# Design review: a minibinder against a DUF4325 domain-containing protein

The target is a DUF4325 domain-containing protein from a Deltaproteobacteria bacterium.

Target sequence: MARRARIWTWDRGNRLLDMDGPAALLAPVLETVLNGGLWREFKKFPSDTLNRLLPRVAVPSNIRRLVEIWIEEHQRAAA

Starting binder sequence: NEKAVSYALAMGEAKDREEFNRLKKEVEREFPPKIADFIISVSPFVADLDDPEDIMELLRLANRVLEEN

The two are predicted to dock like this:
């Protein structure tokens, strides 16, 4: 049921996070991941979670666009 | 786009702060501001990667972003 991922960031260490959890808890982590260039951590976020969080993170516009393209290519919706 | 991708790779592989800053200045001089900002912003992702498949995936996505600009 719950989708959990262990996300590492330099300021929080390893955190076991619920990918369906509140944006208020997840968005700061994703923001750190994207601004810190933590590609392997970024990939742990499901595409639907990324789409939900993206409006709430402060990242450069081109990085936001890169993530949007990633979501398009990796969407889990029925094809 | 090949030149922009090469700079992102070089910046990601920079050995120290001085090399990174030199490359940053070159990028800011050689490219329009939006493109320069992207190269600089994506370079940490390159630095994080050591798997050729991940590197190729990132560079393909980066190239798509660059083509939109």
């Amino acid at each position: 049921m719950a989708r959990r991922a262990r996300i590492w960031t330099w300021d929080r260490g390893n955190r076991l996070l619920d990918m369906d959890g509140p944006a208020a808890l997840l968005a700061p982590v994703l923001e750190t991941v994207l601004n810190g260039g933590l590609w392997r951590e970024f990939k742990k976020f499901p595409s639907d979670t990324l789409n939900r969080l993206l409006p709430r993170v402060a990242v450069p516009s081109n990085i936001r666009r890169l993530v949007e393209i990633w979501i398009e290519e990796h969407q889990r919706a029925a094809a | 786009n090949e030149k922009a991708v090469s700079y992102a790779l070089a910046m990601g592989e920079a050995k120290d702060r001085e090399e990174f800053n030199r490359l940053k200045k070159e990028v800011e001089r050689e490219f329009p501001p939006k493109i320069a900002d992207f190269i600089i912003s994506v370079s940490p992702f390159v630095a994080d990667l050591d798997d050729p498949e991940d590197i190729m995936e990132l560079l393909r996505l980066a190239n798509r972003v660059l083509e939109e600009n």

All structures here are computed models, and whether a mutation strengthened, weakened or kept binding was likewise judged by computation, not by experiment.

## 1. V42I

Val42 sits on the binder's third helix, where it made only slight contact with the target's Ile63 and Leu66. The mutation to Ile adds one carbon to a side chain that stays greasy and branched. The mutant scored level with the running best, the starting design, which was kept. Ile42 touched the same two residues just as lightly, so the extra carbon probably found little new surface to cover.

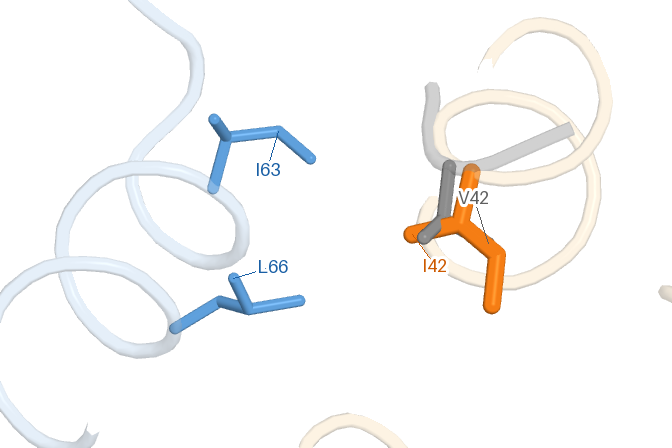
Close-up of V42I near the target's Ile63 and Leu66, with the old side chain in gray, the new one in orange and the target's residues in blue. The close-ups each come from a single predicted structure, whose polar contacts are dashed; the text follows the consensus of the predictions, so the two can differ.

## 2. L49M and L58I

Two binder leucines changed together: Leu49, in the loop after helix 3, became Met, and Leu58, on helix 4, became Ile. Both had packed against the target's Trp39. This mutant scored below the running best and was dropped. Neither new side chain could be placed reliably in the model. All the swaps kept the surface hydrophobic, so the loss may reflect shape more than polarity, but the pair cannot be split into separate effects.

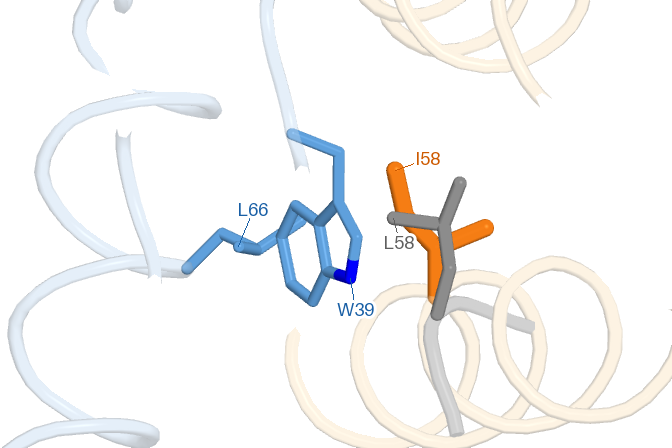
Close-up of L58I beside the target's Trp39 and Leu66.

## 3. F45L

Phe45, on helix 3, packed its ring against four target residues: Leu34, Gly37, Leu38 and Trp39. Leu is also hydrophobic, but smaller and without the ring. The result was a score far below the running best, and Phe45 stayed. The model gave no dependable position for Leu45. A plausible reason is that the shorter side chain could not fill the space the ring had occupied.

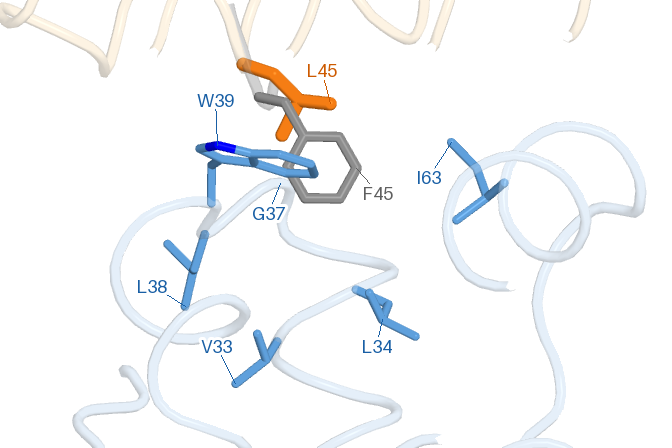
Close-up of F45L among the target's Leu34, Gly37, Leu38 and Trp39.

## 4. L61H

Leu61, on helix 4, lay against a greasy patch of the target made by Trp39, Ile69 and Trp70. The mutation put His there, a polar side chain with a ring. It scored far below the running best, so Leu61 was retained. His61 had no trustworthy placement. Polarity is the likely problem, since a side chain that prefers water gains little by being pressed among hydrophobic neighbors.

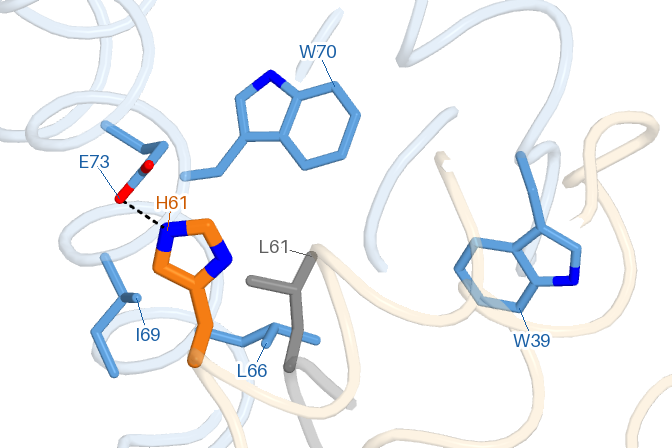
Close-up of L61H facing the target's Trp39, Leu66, Ile69 and Trp70.

## 5. L49W

Here Leu49, the loop residue that packed on the target's Trp39, was replaced by Trp, a much larger aromatic side chain. The mutant came out below the running best and went no further. Where Trp49 would sit remained unclear in the model. One reading is that the loop has room for a medium-sized hydrophobic residue but not for so bulky a one.

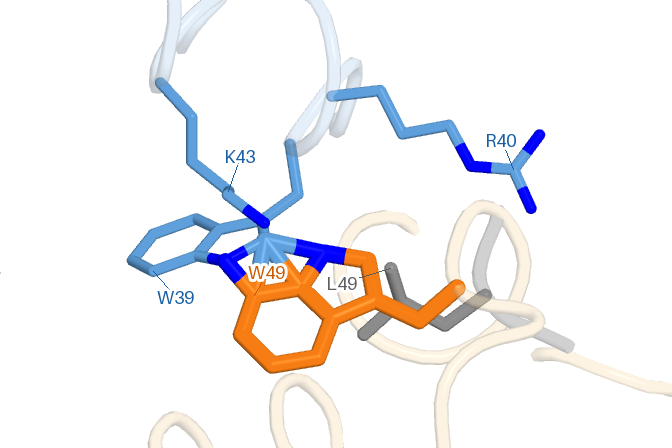
Close-up of L49W near the target's Trp39, Arg40 and Lys43.

## 6. F38L

Phe38, on helix 3, packed against the target's Asn62 and Leu66. The mutation to Leu kept the position hydrophobic while removing the aromatic ring. Again the score fell below the running best, and Phe38 was kept. The model was unsure where Leu38 belonged. The smaller side chain probably covers less of the surface around Asn62 and Leu66.

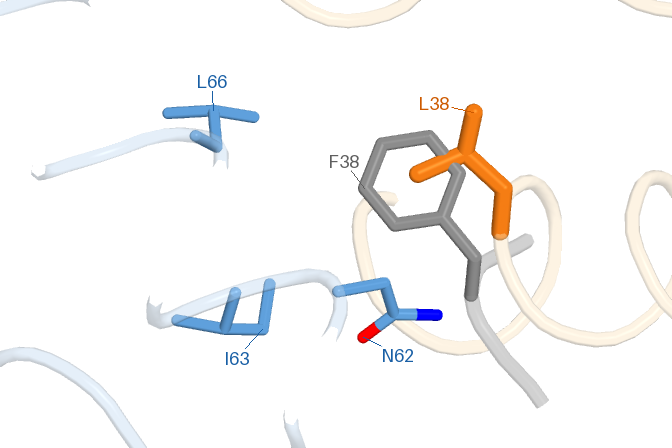
Close-up of F38L by the target's Asn62, Ile63 and Leu66.

## 7. D48E and D54A

This mutant altered two acids. Asp48, on helix 3, used its side chain to hydrogen-bond the backbone of the target's Trp39; it became Glu, one carbon longer. Asp54, on helix 4, formed a salt bridge with the target's Lys43; it became Ala, which carries no charge. The pair scored far below the running best and was rejected. Neither replacement was placed with confidence. Ala54 cannot pair with Lys43, which may explain part of the drop, but the share owed to Glu48 is unknown.

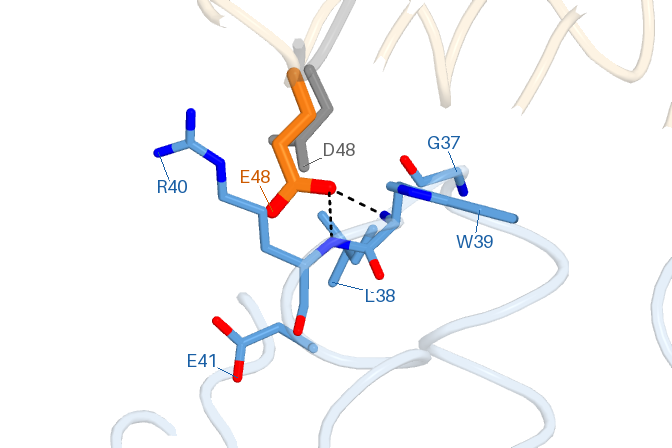
Close-up of D48E near the target's Gly37, Leu38, Trp39 and Arg40.

## 8. P44K and A62V

Pro44, on helix 3, lightly touched the target's Gly36 and Gly37, and became Lys. Ala62, on helix 4, brushed the target's Leu66, and became the larger Val. Together they scored far above the running best, and this mutant replaced it. Direct contacts changed little: Lys44 grazed Asn35 and Gly37, and Val62 still met Leu66 only lightly. Elsewhere, Asp48 gained a side-chain hydrogen bond to the backbone of Arg40 and Leu61 now packed on Leu66, while the hydrogen bond from Lys34's backbone to Asn62 was lost. Proline fits poorly inside helices, so its removal may have helped, but credit cannot be divided between the two mutations.

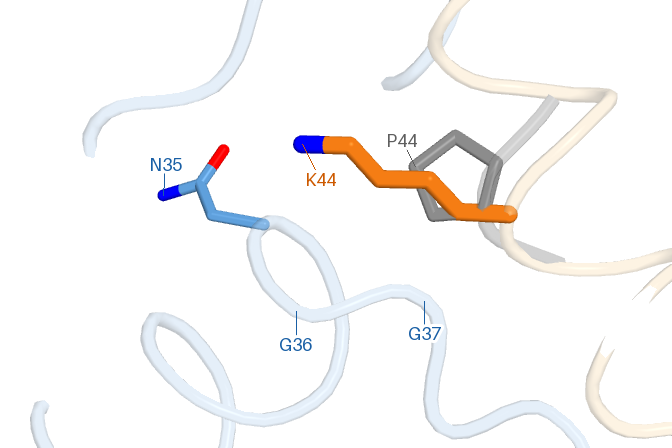
Close-up of P44K beside the target's Asn35, Gly36 and Gly37.

## 9. K34D

Lys34, at the start of the binder's third helix, made slight contact with the target's Ser61 and Asn62. Asp is shorter and reverses the charge. The mutant scored about even with the running best, which did not change. In the model, residue 34 now hydrogen-bonded Asn62 through its own backbone. As neither target neighbor is charged, the sign of the charge probably matters little here.

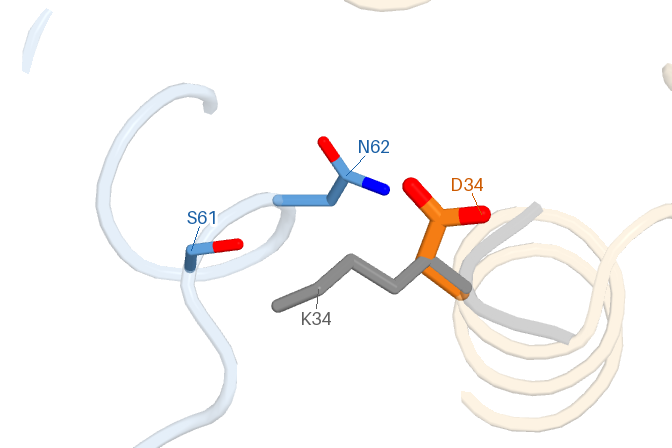
Close-up of K34D at the target's Ser61 and Asn62.

## 10. K44N

Lys44, carried forward from the P44K and A62V mutant, lightly touched the target's Asn35 and Gly37. Asn is shorter and uncharged. There was no real difference in score, and Lys44 remained. Asn44 reached only Gly37. Farther away, Lys34 gained a hydrogen bond to Ser61, and packing on Leu66 passed from Phe38 to Phe45. Contact at position 44 was slight with either residue, which fits the even result.

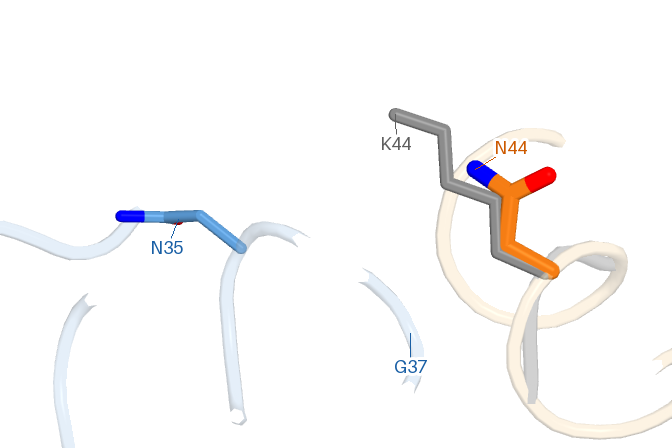
Close-up of K44N near the target's Asn35 and Gly37.

## 11. K44Y

The same lysine, with its light touch on the target's Asn35 and Gly37, was next exchanged for Tyr, which is large and aromatic. This mutant also matched the running best, and Lys44 stayed. Tyr44 merely grazed Gly37. Lys34 again bonded to Ser61 and Phe45 again took over Leu66 from Phe38, while Leu61 lost its packing on Trp39. The ring seems to have found little surface to rest on.

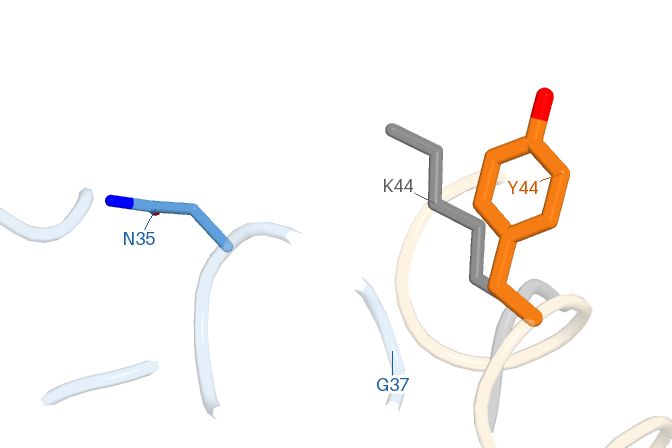
Close-up of K44Y near the target's Asn35 and Gly37.

## 12. K34E and F38I

Lys34, lightly touching the target's Ser61 and Asn62, became Glu, while Phe38, packed on Asn62, Ile63 and Leu66, became Ile. The score dropped far below the running best, and neither mutation was kept. Glu34 held no steady contact, and Ile38 kept only Asn62. Val65 and Asn69 also lost their contacts with Asn62, despite a new hydrogen bond to it from Asp37's backbone. Losing the bulk of Phe38 is a likely contributor, though the mutant does not isolate it.

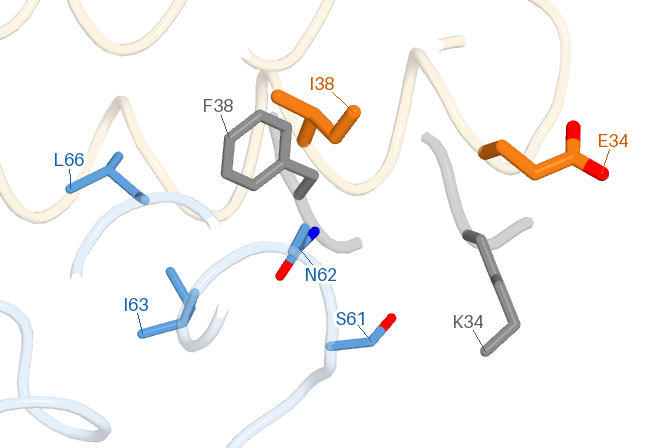
Close-up of K34E and F38I around the target's Ser61, Asn62, Ile63 and Leu66.

## 13. R64E and V65A

Both mutations lie on helix 4. Arg64 packed on the target's Ile69 and formed salt bridges with Glu72 and Glu73; it became Glu. Val65 packed on Asn62, Arg65 and Leu66; it became Ala. This mutant scored far below the running best and was discarded. Glu64 still packed on Ile69 but now sat close to Glu73, where like charges should repel. Ala65 made only light contacts, so its smaller size may also have contributed.

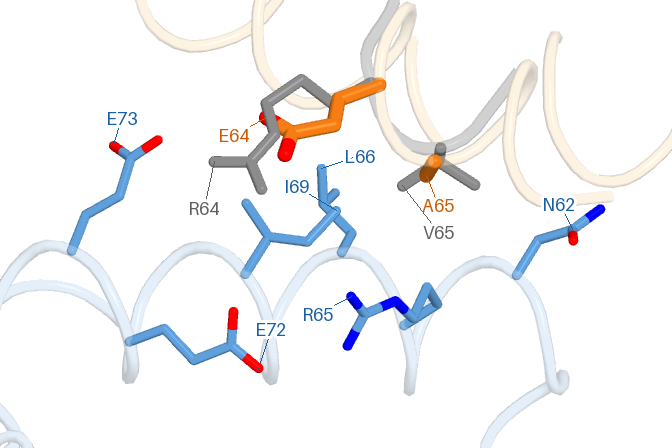
Close-up of R64E and V65A by the target's Asn62, Leu66, Ile69, Glu72 and Glu73.

## 14. D48N

Asp48 packed on the target's Leu38, and its side chain hydrogen-bonded the backbone of Trp39 and Arg40; its own backbone also bonded to Arg40. Asn is nearly the same size but neutral. The mutant scored above the running best and took its place. Asn48's side chain now bonded to the backbone of Gly36 and Gly37, and the binder's Glu57 gained packing and a hydrogen bond with Trp39. Asn may suit this spot because it can still hydrogen-bond without carrying a charge.

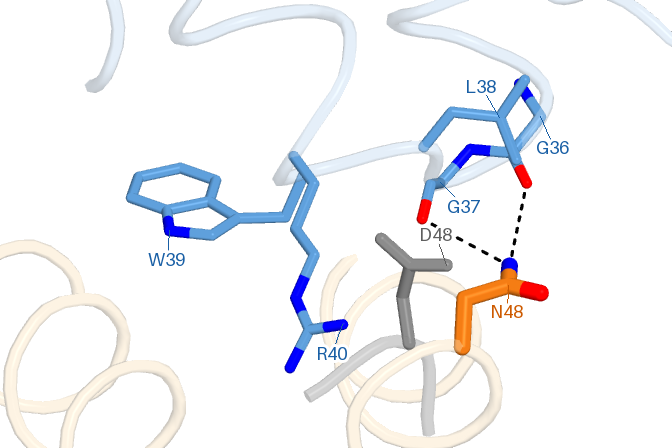
Close-up of D48N along the target's Gly36, Gly37, Leu38, Trp39 and Arg40.

## 15. F45M

Position 45 came up again, with Phe45 still packed on the target's Leu34, Gly37, Leu38 and Trp39. This time the replacement was Met, which is hydrophobic, long and flexible. It scored above the running best and became the new one. Met45 packed on Gly37, Trp39 and Leu66. Asn48 regained Leu38 and the backbone of Trp39 but gave up that of Gly36; Lys34 bonded to Ser61, while Phe38 lost Leu66 and Ser41 lost Ile63. Met's reach may let it fill space that the shorter Leu could not, although Leu was tried in an earlier background.

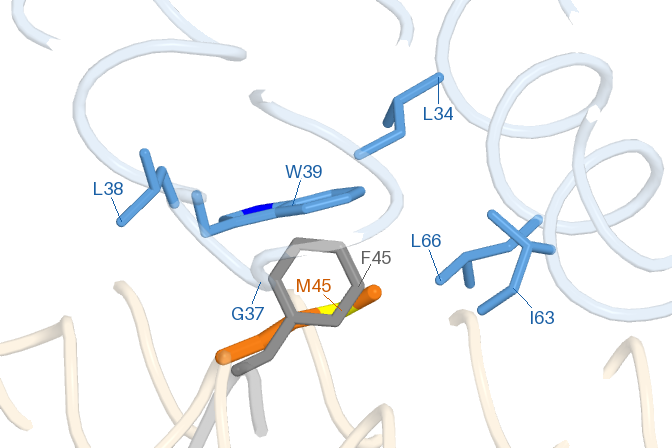
Close-up of F45M among the target's Gly37, Leu38, Trp39 and Leu66.

## 16. E57Q

Glu57, on helix 4, was in light contact with the target's Trp70 and His74. Gln has almost the same size and shape but no charge. The score was on par with the running best, and Glu57 stayed. Gln57 touched the same two residues just as lightly, suggesting that the charge contributed little in this model.

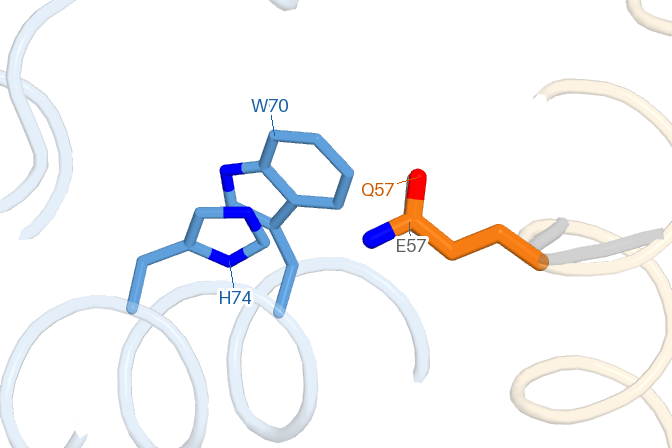
Close-up of E57Q beside the target's Trp70 and His74.

## 17. D50N

Asp50, in the loop between helices 3 and 4, formed a salt bridge with the target's Arg40. Asn removes the charge at nearly constant size. The outcome was a tie with the running best, so Asp50 was kept. Asn50 only lightly touched Arg40. The salt bridge was lost at no visible cost, perhaps because it was worth little to begin with.

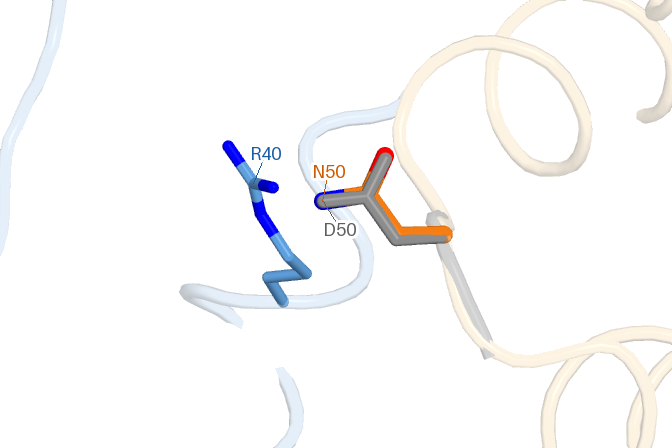
Close-up of D50N at the target's Arg40.

## 18. L61F

Leu61, by now packed mainly on the target's Trp70, was changed to Phe, a larger and aromatic residue. The mutant scored below the running best, and Leu61 remained. Phe61 actually touched more of the target: Leu66, Ile69, Trp70 and Glu73. Yet Arg64 lost its salt bridges with Glu72 and Glu73, and Asn48 no longer packed on Arg40. The bulkier ring may have gained its contacts at its neighbors' expense.

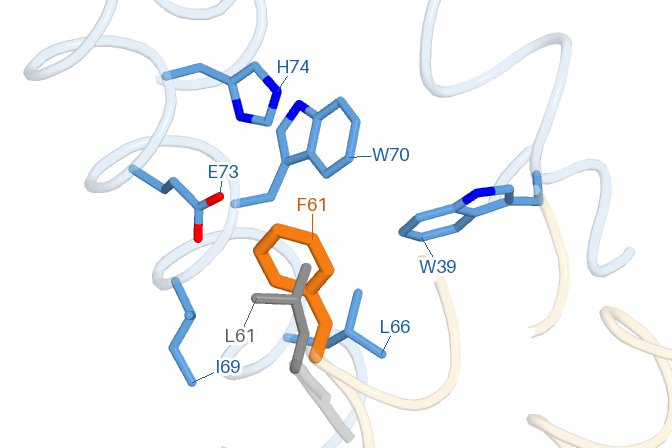
Close-up of L61F facing the target's Leu66, Ile69, Trp70 and Glu73.

## The best design

The overall best is the F45M mutant, which carries P44K, A62V, D48N and F45M relative to the start and scored far above it.

Best binder sequence: NEKAVSYALAMGEAKDREEFNRLKKEVEREFPPKIADFIISVSKMVANLDDPEDIMELLRLVNRVLEEN

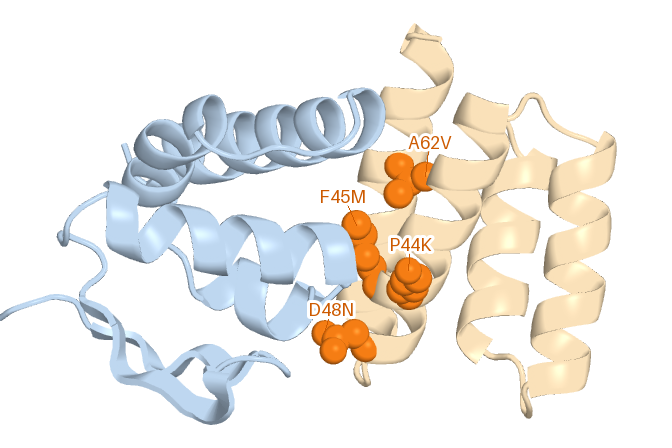
The whole final complex, with the target in pale blue, the binder in pale orange and the side chains that differ from the start as orange spheres.

## What this target wants from a binder

The predictions favor a hydrophobic core built from binder helices 3 and 4 against the target's Trp39, Leu66, Ile69 and Trp70. Position 61 favors Leu: polar His cost much, and larger Phe cost something too. Position 45 favors a long or large hydrophobic side chain, Met over Phe, and not Leu. Position 38 favors Phe; Leu scored lower, and Ile did so alongside K34E. Leu49 should not become Trp, and Leu is the safer choice at 49 and 58, where Met and Ile were tried only together.

Around the core, position 48 favors Asn, a neutral side chain that can hydrogen-bond the target's backbone near Trp39. Arg64 suits the acidic Glu72 and Glu73, and an acid there is best avoided, though R64E was tested only with V65A. Keeping Asp54 opposite Lys43 is sensible, but its value was never isolated from D48E.

Positions 42, 44, 50 and 57 look tolerant of the changes tried, as does 34 for Asp. Lys44 and Val62 arrived together with a large predicted gain; since Asn and Tyr matched Lys at 44, leaving proline may matter more than which residue replaces it, and Val62 may deserve part of the credit.